The target is the bacterial UPF0235 protein HOO96_11730.

Target sequence: MRIEVYAKPRAKKSAILGAREGALEVALAAMPVEGAANDELVATLAKALGLRKADVELVRGQGSRTKLVILHGIAEADLRARLDLLSR

Starting minibinder sequence: SKEDLKEDMAILASILYEIVMSIINIIKGIIELIRVILSGRASRQEIQEVIQDIRDYIRDFIDDLKELPQAIIDIRESRRRVAAGGEHHHQ

All structures and outcomes described here are computed predictions rather than measurements, and real binding may differ.

The first trial combined Y17F in the binder's first helix with E67F in its second, and predicted binding was reduced. One mutation removed a hydroxyl group, and the other exchanged an acid for an aromatic ring. Neither the start nor the variant could be placed reliably on the target, so contacts could not explain the decline. The start remained the parent sequence, the best design so far and the basis for the next trial.

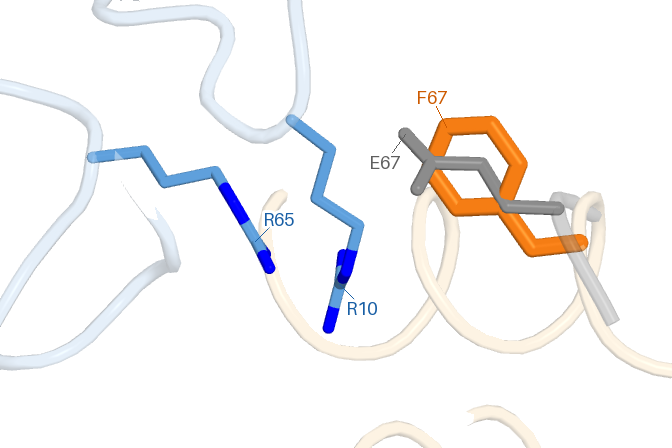
E67F beside target Arg10 and Arg65, with the old side chain in gray, the new one in orange and target residues in blue. These views use one predicted model apiece and draw its polar contacts as dashes; a bond that most other predictions lack is treated as absent in the text.

In trial 2, D60S and D63S together were predicted to be harmful. Two aspartates about a turn apart on the binder's second helix became small, uncharged serines. There was again no trustworthy model of the complex in which to trace the effect, and both aspartates were retained.

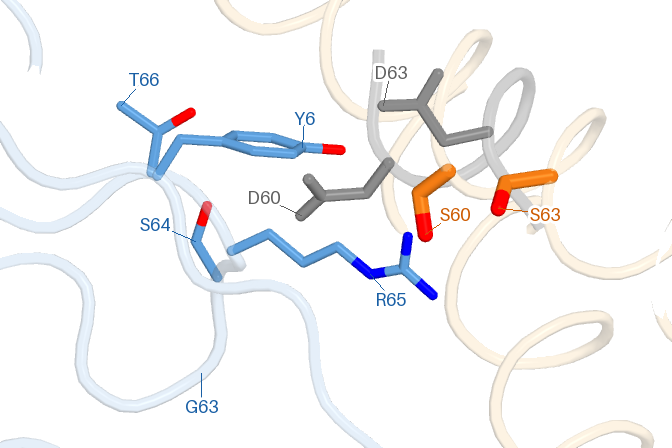
D60S and D63S with target Tyr6 and Gly63 to Thr66.

Trial 3 paired E18L with E67Y and gave a poorer predicted binder. Each helix gave up a glutamate, for leucine in the first and tyrosine in the second. The binder's position on the target stayed uncertain, leaving the cause open, and the pair was dropped.

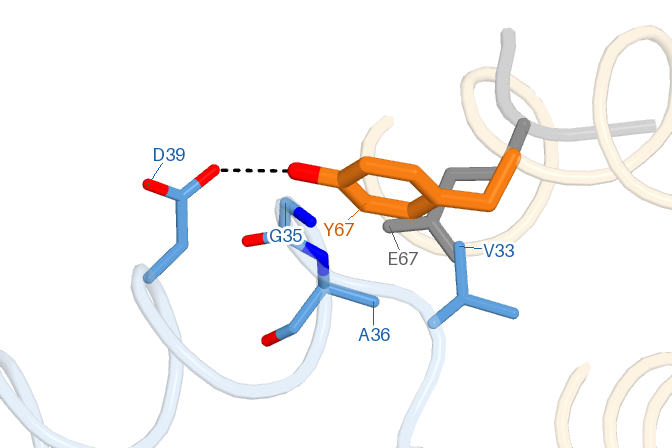
E67Y near target Val33, Gly35, Ala36 and Asp39, with the old binder overlaid on the new pose.

Trial 4 introduced E49L and D64A, both on the second helix, and the variant was far superior by the score. The binder now took up a well-defined position, although its Leu49 only grazed target Arg60 and its Ala64 only brushed target Arg65. Such light contacts hardly explained so large a gain. Leucine and alanine both favor helices, and removing two charges may have eased repulsion along this acidic helix, but neither mutation was tested alone. Both entered the parent sequence.

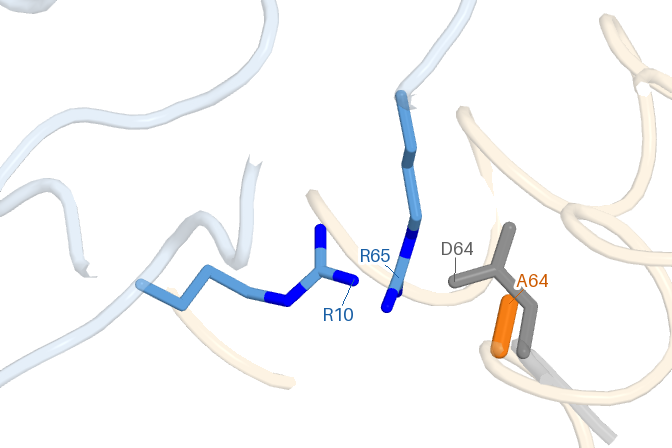
D64A beside target Arg10 and Arg65.

D60F and D63I, in trial 5, were predicted to be strongly deleterious. In the parent sequence, Asp60 hydrogen-bonded to target Ser64 and to the backbone of target Arg65, against which it also packed. Binder Asp63 hydrogen-bonded to target Tyr6. Phenylalanine and isoleucine side chains cannot make these bonds, which may be why the variant had no dependable placement. The parent sequence was kept.

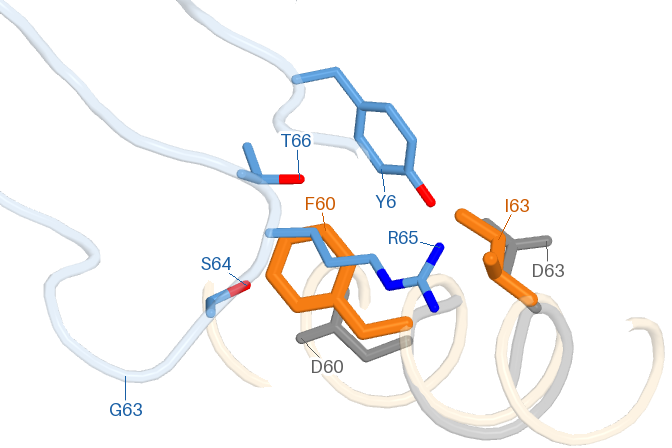
D60F and D63I overlaid on the earlier pose, with target Tyr6, Ser64 and Arg65.

With S14P and R59A in trial 6, predicted binding was greatly reduced. Binder Ser14, on the first helix, had hydrogen-bonded to target Arg10 and rested against target Met31, while binder Arg59, on the second, had lain against target Tyr6. The variant could not be docked with confidence and was set aside. Proline lacks serine's hydroxyl and tends to disrupt helices, and alanine offers little surface to an aromatic ring, so either could have been responsible.

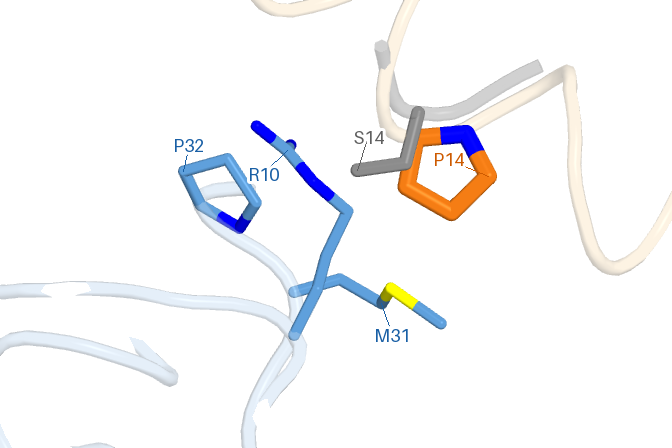
S14P overlaid on the earlier pose, with target Arg10, Met31 and Pro32.

Trial 7 tested D60E with E67T, a pair far inferior by the score. Binder Glu67 had formed salt bridges with target Arg10 and Arg65, which threonine cannot do. Glutamate at position 60 kept the charge, but its extra methylene may have spoiled the fit to the target loop at Ser64 and Arg65. With no reliable structure for the variant, this remained an inference, and neither mutation was kept.

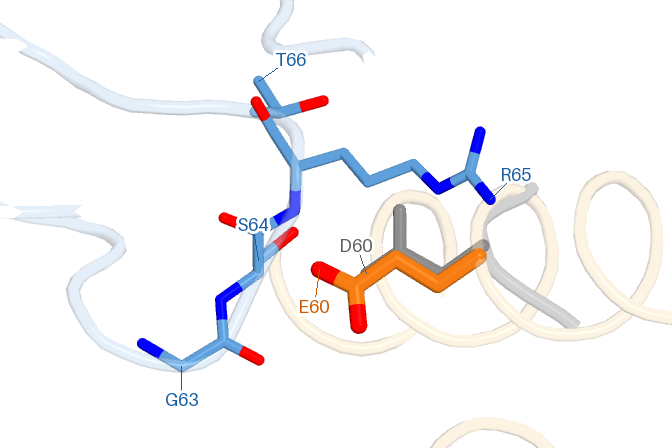
D60E overlaid on the earlier pose, with target Gly63 to Thr66.

In trial 8, R59F and D60Y produced a much poorer predicted binder. Aromatic rings replaced both the arginine that lay against target Tyr6 and the aspartate that bonded to target Ser64 and Arg65, and no convincing binding mode remained. Tyrosine can form hydrogen bonds, but its hydroxyl probably lay too far from the helix to stand in for a compact carboxylate. The parent sequence stood.

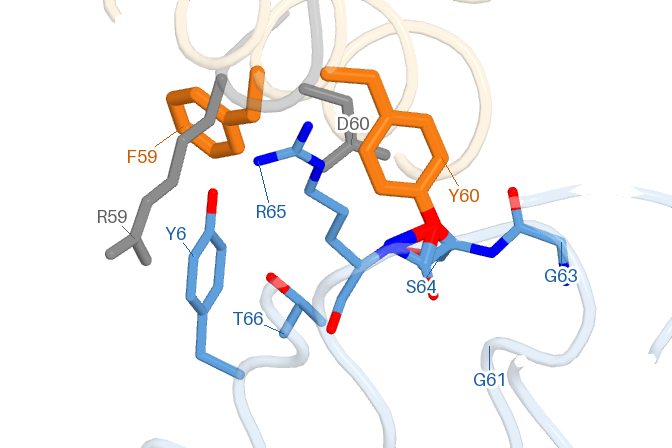
R59F and D60Y with target Tyr6, Ser64, Arg65 and Thr66.

D56Y and E67P, in trial 9, were together predicted to be about neutral. On the binder's second helix, Tyr56 preserved the packing of Asp56 against target Thr66 and added a hydrogen bond to target Glu4, while binder Arg59 gained one to Thr66. Pro67 gave up the salt bridges to target Arg10 and Arg65 and made no lasting contact. Gains and losses may have cancelled, and in this setting Glu67 was dispensable. The pair was not adopted.

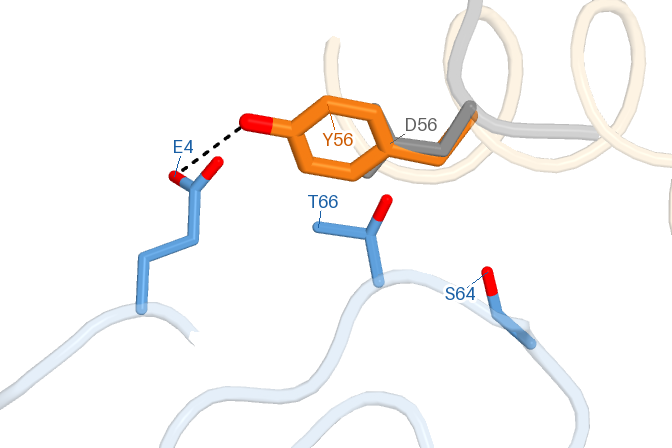
D56Y with target Glu4, Ser64 and Thr66.

Trial 10 placed S14D and N25K on the first helix, and predicted binding was improved. Where Ser14 had hydrogen-bonded to target Arg10, Asp14 formed a salt bridge and packed against target Arg10, Met31 and Pro32. Binder Asn25 had scarcely reached target Gly63, whereas the longer Lys25 hydrogen-bonded to its backbone and formed a salt bridge with target Glu34. Each new charge thus met an opposite one, and either may have contributed. Both mutations were carried forward.

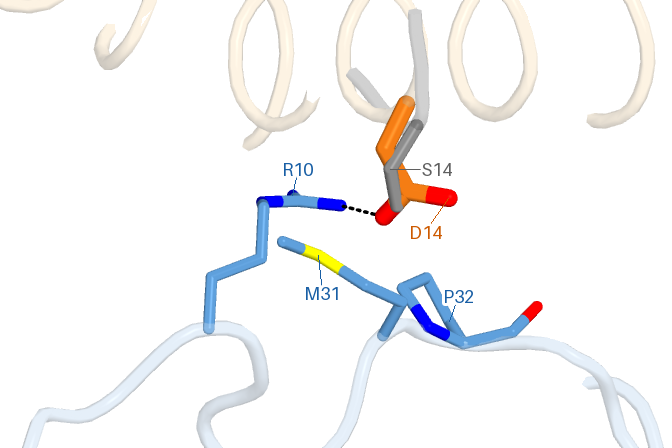
S14D with target Arg10, Met31 and Pro32.

In trial 11, D14L and Q52N were predicted to be very harmful relative to this new parent sequence. Binder Leu14 still lay against target Arg10 and Met31, but lost the salt bridge and the contact with target Pro32. On the second helix, shortening Gln52 to asparagine ended its steady packing against target Arg60. Hydrophobic contact may be a poor substitute for charge pairing at Arg10, though the loss at position 52 could also have mattered. Neither was kept.

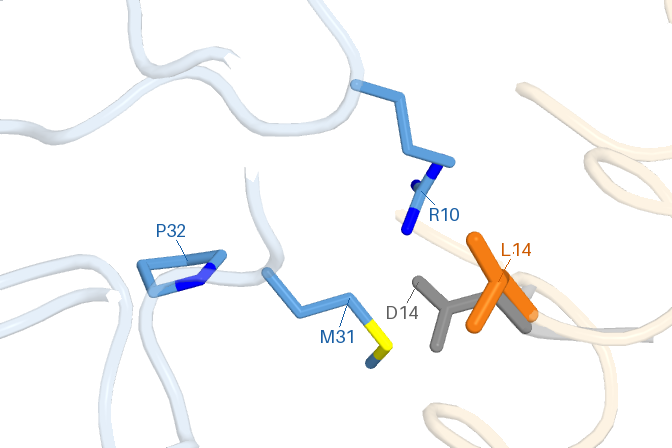
D14L with target Arg10, Met31 and Pro32.

Trial 12 brought A64R and E67Q, and the result was far inferior by the score. Ala64 had only skimmed target Arg65, while Glu67 had paired with both target Arg10 and Arg65. The mutations added a bulky positive side chain and removed a negative one beside these arginines, so repulsion or crowding may explain why the binder no longer had a clear placement. The variant was discarded.

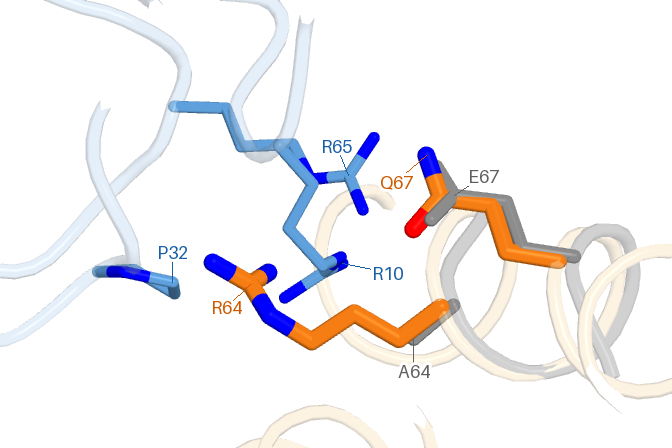
A64R and E67Q overlaid on the earlier pose, with target Arg10, Pro32 and Arg65.

I15F and D56E followed in trial 13, and predicted binding was sharply reduced. Binder Phe15 packed against target Arg10 as isoleucine had, and Glu56 retained both the salt bridge to target Arg60 and the contact with target Thr66. Nearby, binder Asp14 stopped packing against Arg10, perhaps because the larger ring crowded it. These modest changes did not account for the size of the drop. The parent sequence stayed in place.

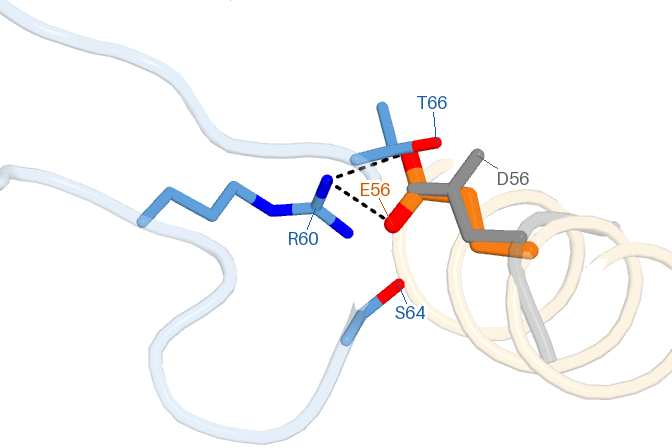
D56E with target Arg60, Ser64 and Thr66.

Trial 14 combined D14S with D56K and was predicted to be deleterious. Returning to Ser14 traded the salt bridge with target Arg10 for a hydrogen bond, with packing on target Met31 preserved. Binder Lys56 still touched target Thr66 but could not pair with the positive target Arg60, and binder Lys25 lost its salt bridge to target Glu34. Weaker charge complementarity was a plausible cause, and the pair was rejected.

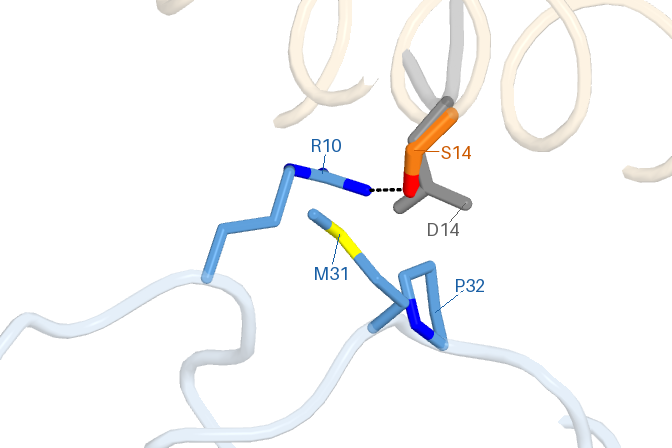
D14S with target Arg10, Met31 and Pro32.

In trial 15, K25R and D60Y made a far poorer predicted binder. Its position on the target became uncertain, and it was not pursued. Arginine preserved the charge with which Lys25 had engaged target Glu34 and the Gly63 backbone, whereas tyrosine removed the carboxylate that had bonded to target Ser64 and Arg65. D60Y was the likelier cause, since every variant lacking Asp60 had fared worse, although each carried a second mutation.

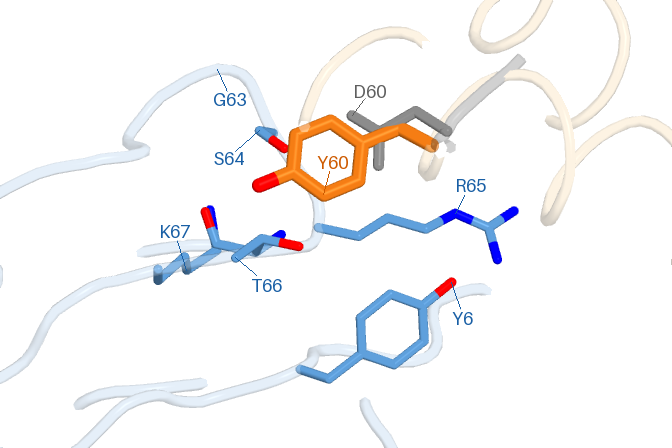
D60Y overlaid on the earlier pose, with target Gly63 to Lys67.

A10L and D56N, in trial 16, were predicted to be beneficial. On the first helix, Ala10 had lightly touched target Met31, and Leu10 made no persistent contact. Asn56 stayed against target Thr66 but gave up the salt bridge to target Arg60. Binder Asp14 also lost its packing against target Pro32, and a backbone hydrogen bond between binder Leu49 and Arg60 disappeared. The contacts therefore did not explain the gain, which may have arisen within the binder itself. Both mutations joined the parent sequence.

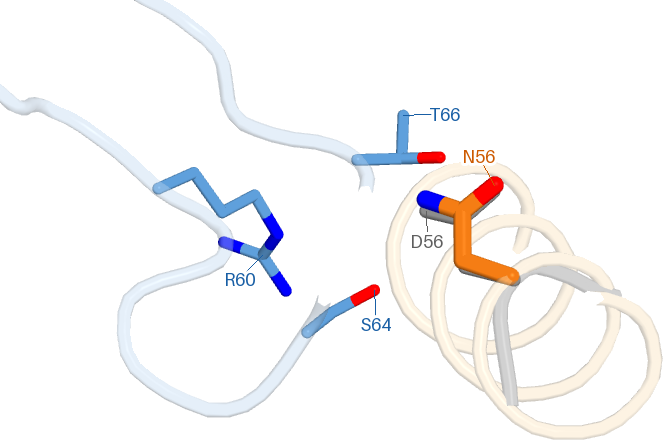
D56N with target Arg60, Ser64 and Thr66.

Trial 17 tested K25Y and D63L, and the variant was inferior by the score. Binder Tyr25 hydrogen-bonded to target Glu34 and lay against target Gly63, replacing lysine's bond to the Gly63 backbone. Binder Leu63 packed against target Arg65 but lacked aspartate's hydrogen bond to target Tyr6. Elsewhere, binder Asp14 shifted its packing from target Met31 to Pro32, binder Tyr57 gained contact with Gly63, and binder Asp60 stopped packing against target Ser64. The new contacts apparently did not make up for those lost, and the pair was left out.

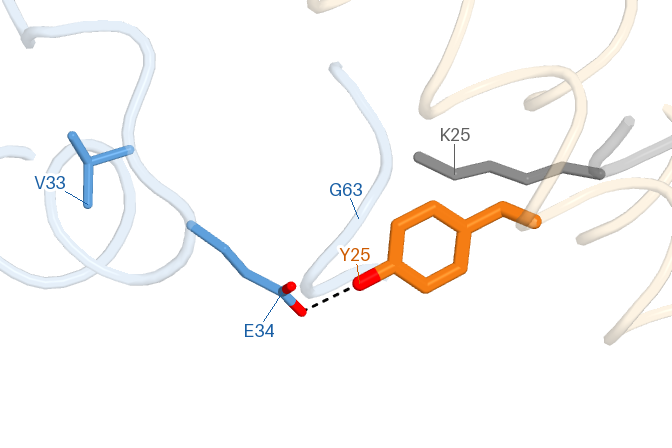
K25Y with target Val33, Glu34 and Gly63.

The best design overall came from trial 16 and carried A10L, S14D, N25K, E49L, D56N and D64A. It was a far better predicted binder than the start, with a confidently modelled interface.

Final sequence: SKEDLKEDMLILADILYEIVMSIIKIIKGIIELIRVILSGRASRQEIQLVIQDIRNYIRDFIDALKELPQAIIDIRESRRRVAAGGEHHHQ

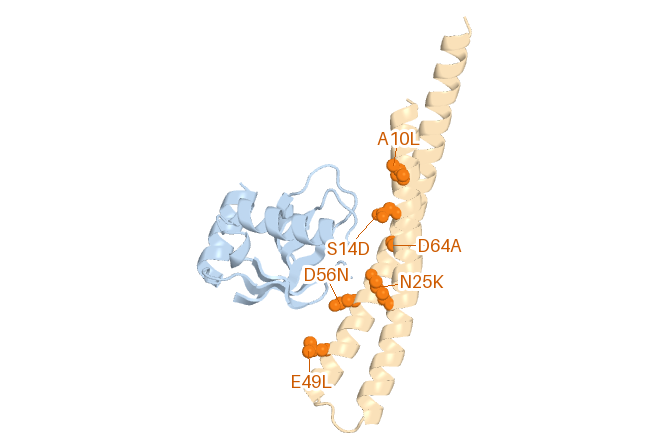
The final complex, with the target in pale blue, the binder in pale orange and side chains that differ from the start as orange spheres.

For this target, the predictions favor a binder that meets exposed arginines with acids. In the final model, binder Asp14 paired with target Arg10, binder Glu18 and Glu67 with both Arg10 and Arg65, and binder Asp53 with target Arg60. The predictions also favor specific hydrogen bonds: a short aspartate at binder position 60 for the target's Ser64 and Arg65 loop, another at 63 for target Tyr6, and a lysine at 25 to reach the target Gly63 backbone. Around these, binder Ile15, Leu49, Tyr57 and Arg59 supplied packing surface for target Arg10, Arg60, Ser64 and Tyr6, respectively.

Acids were not needed everywhere, since the best design had leucine at 49, a small alanine at 64 and a neutral asparagine at 56, against target Thr66. The changes to avoid, by these predictions, are replacing Asp60 (even with glutamate) or Asp63, putting leucine or proline at 14 or a bulky ring at 15, and placing positive charge at 56 or 64 near the target's arginines. Because mutations were always tested in pairs, each preference at a single position remains an inference.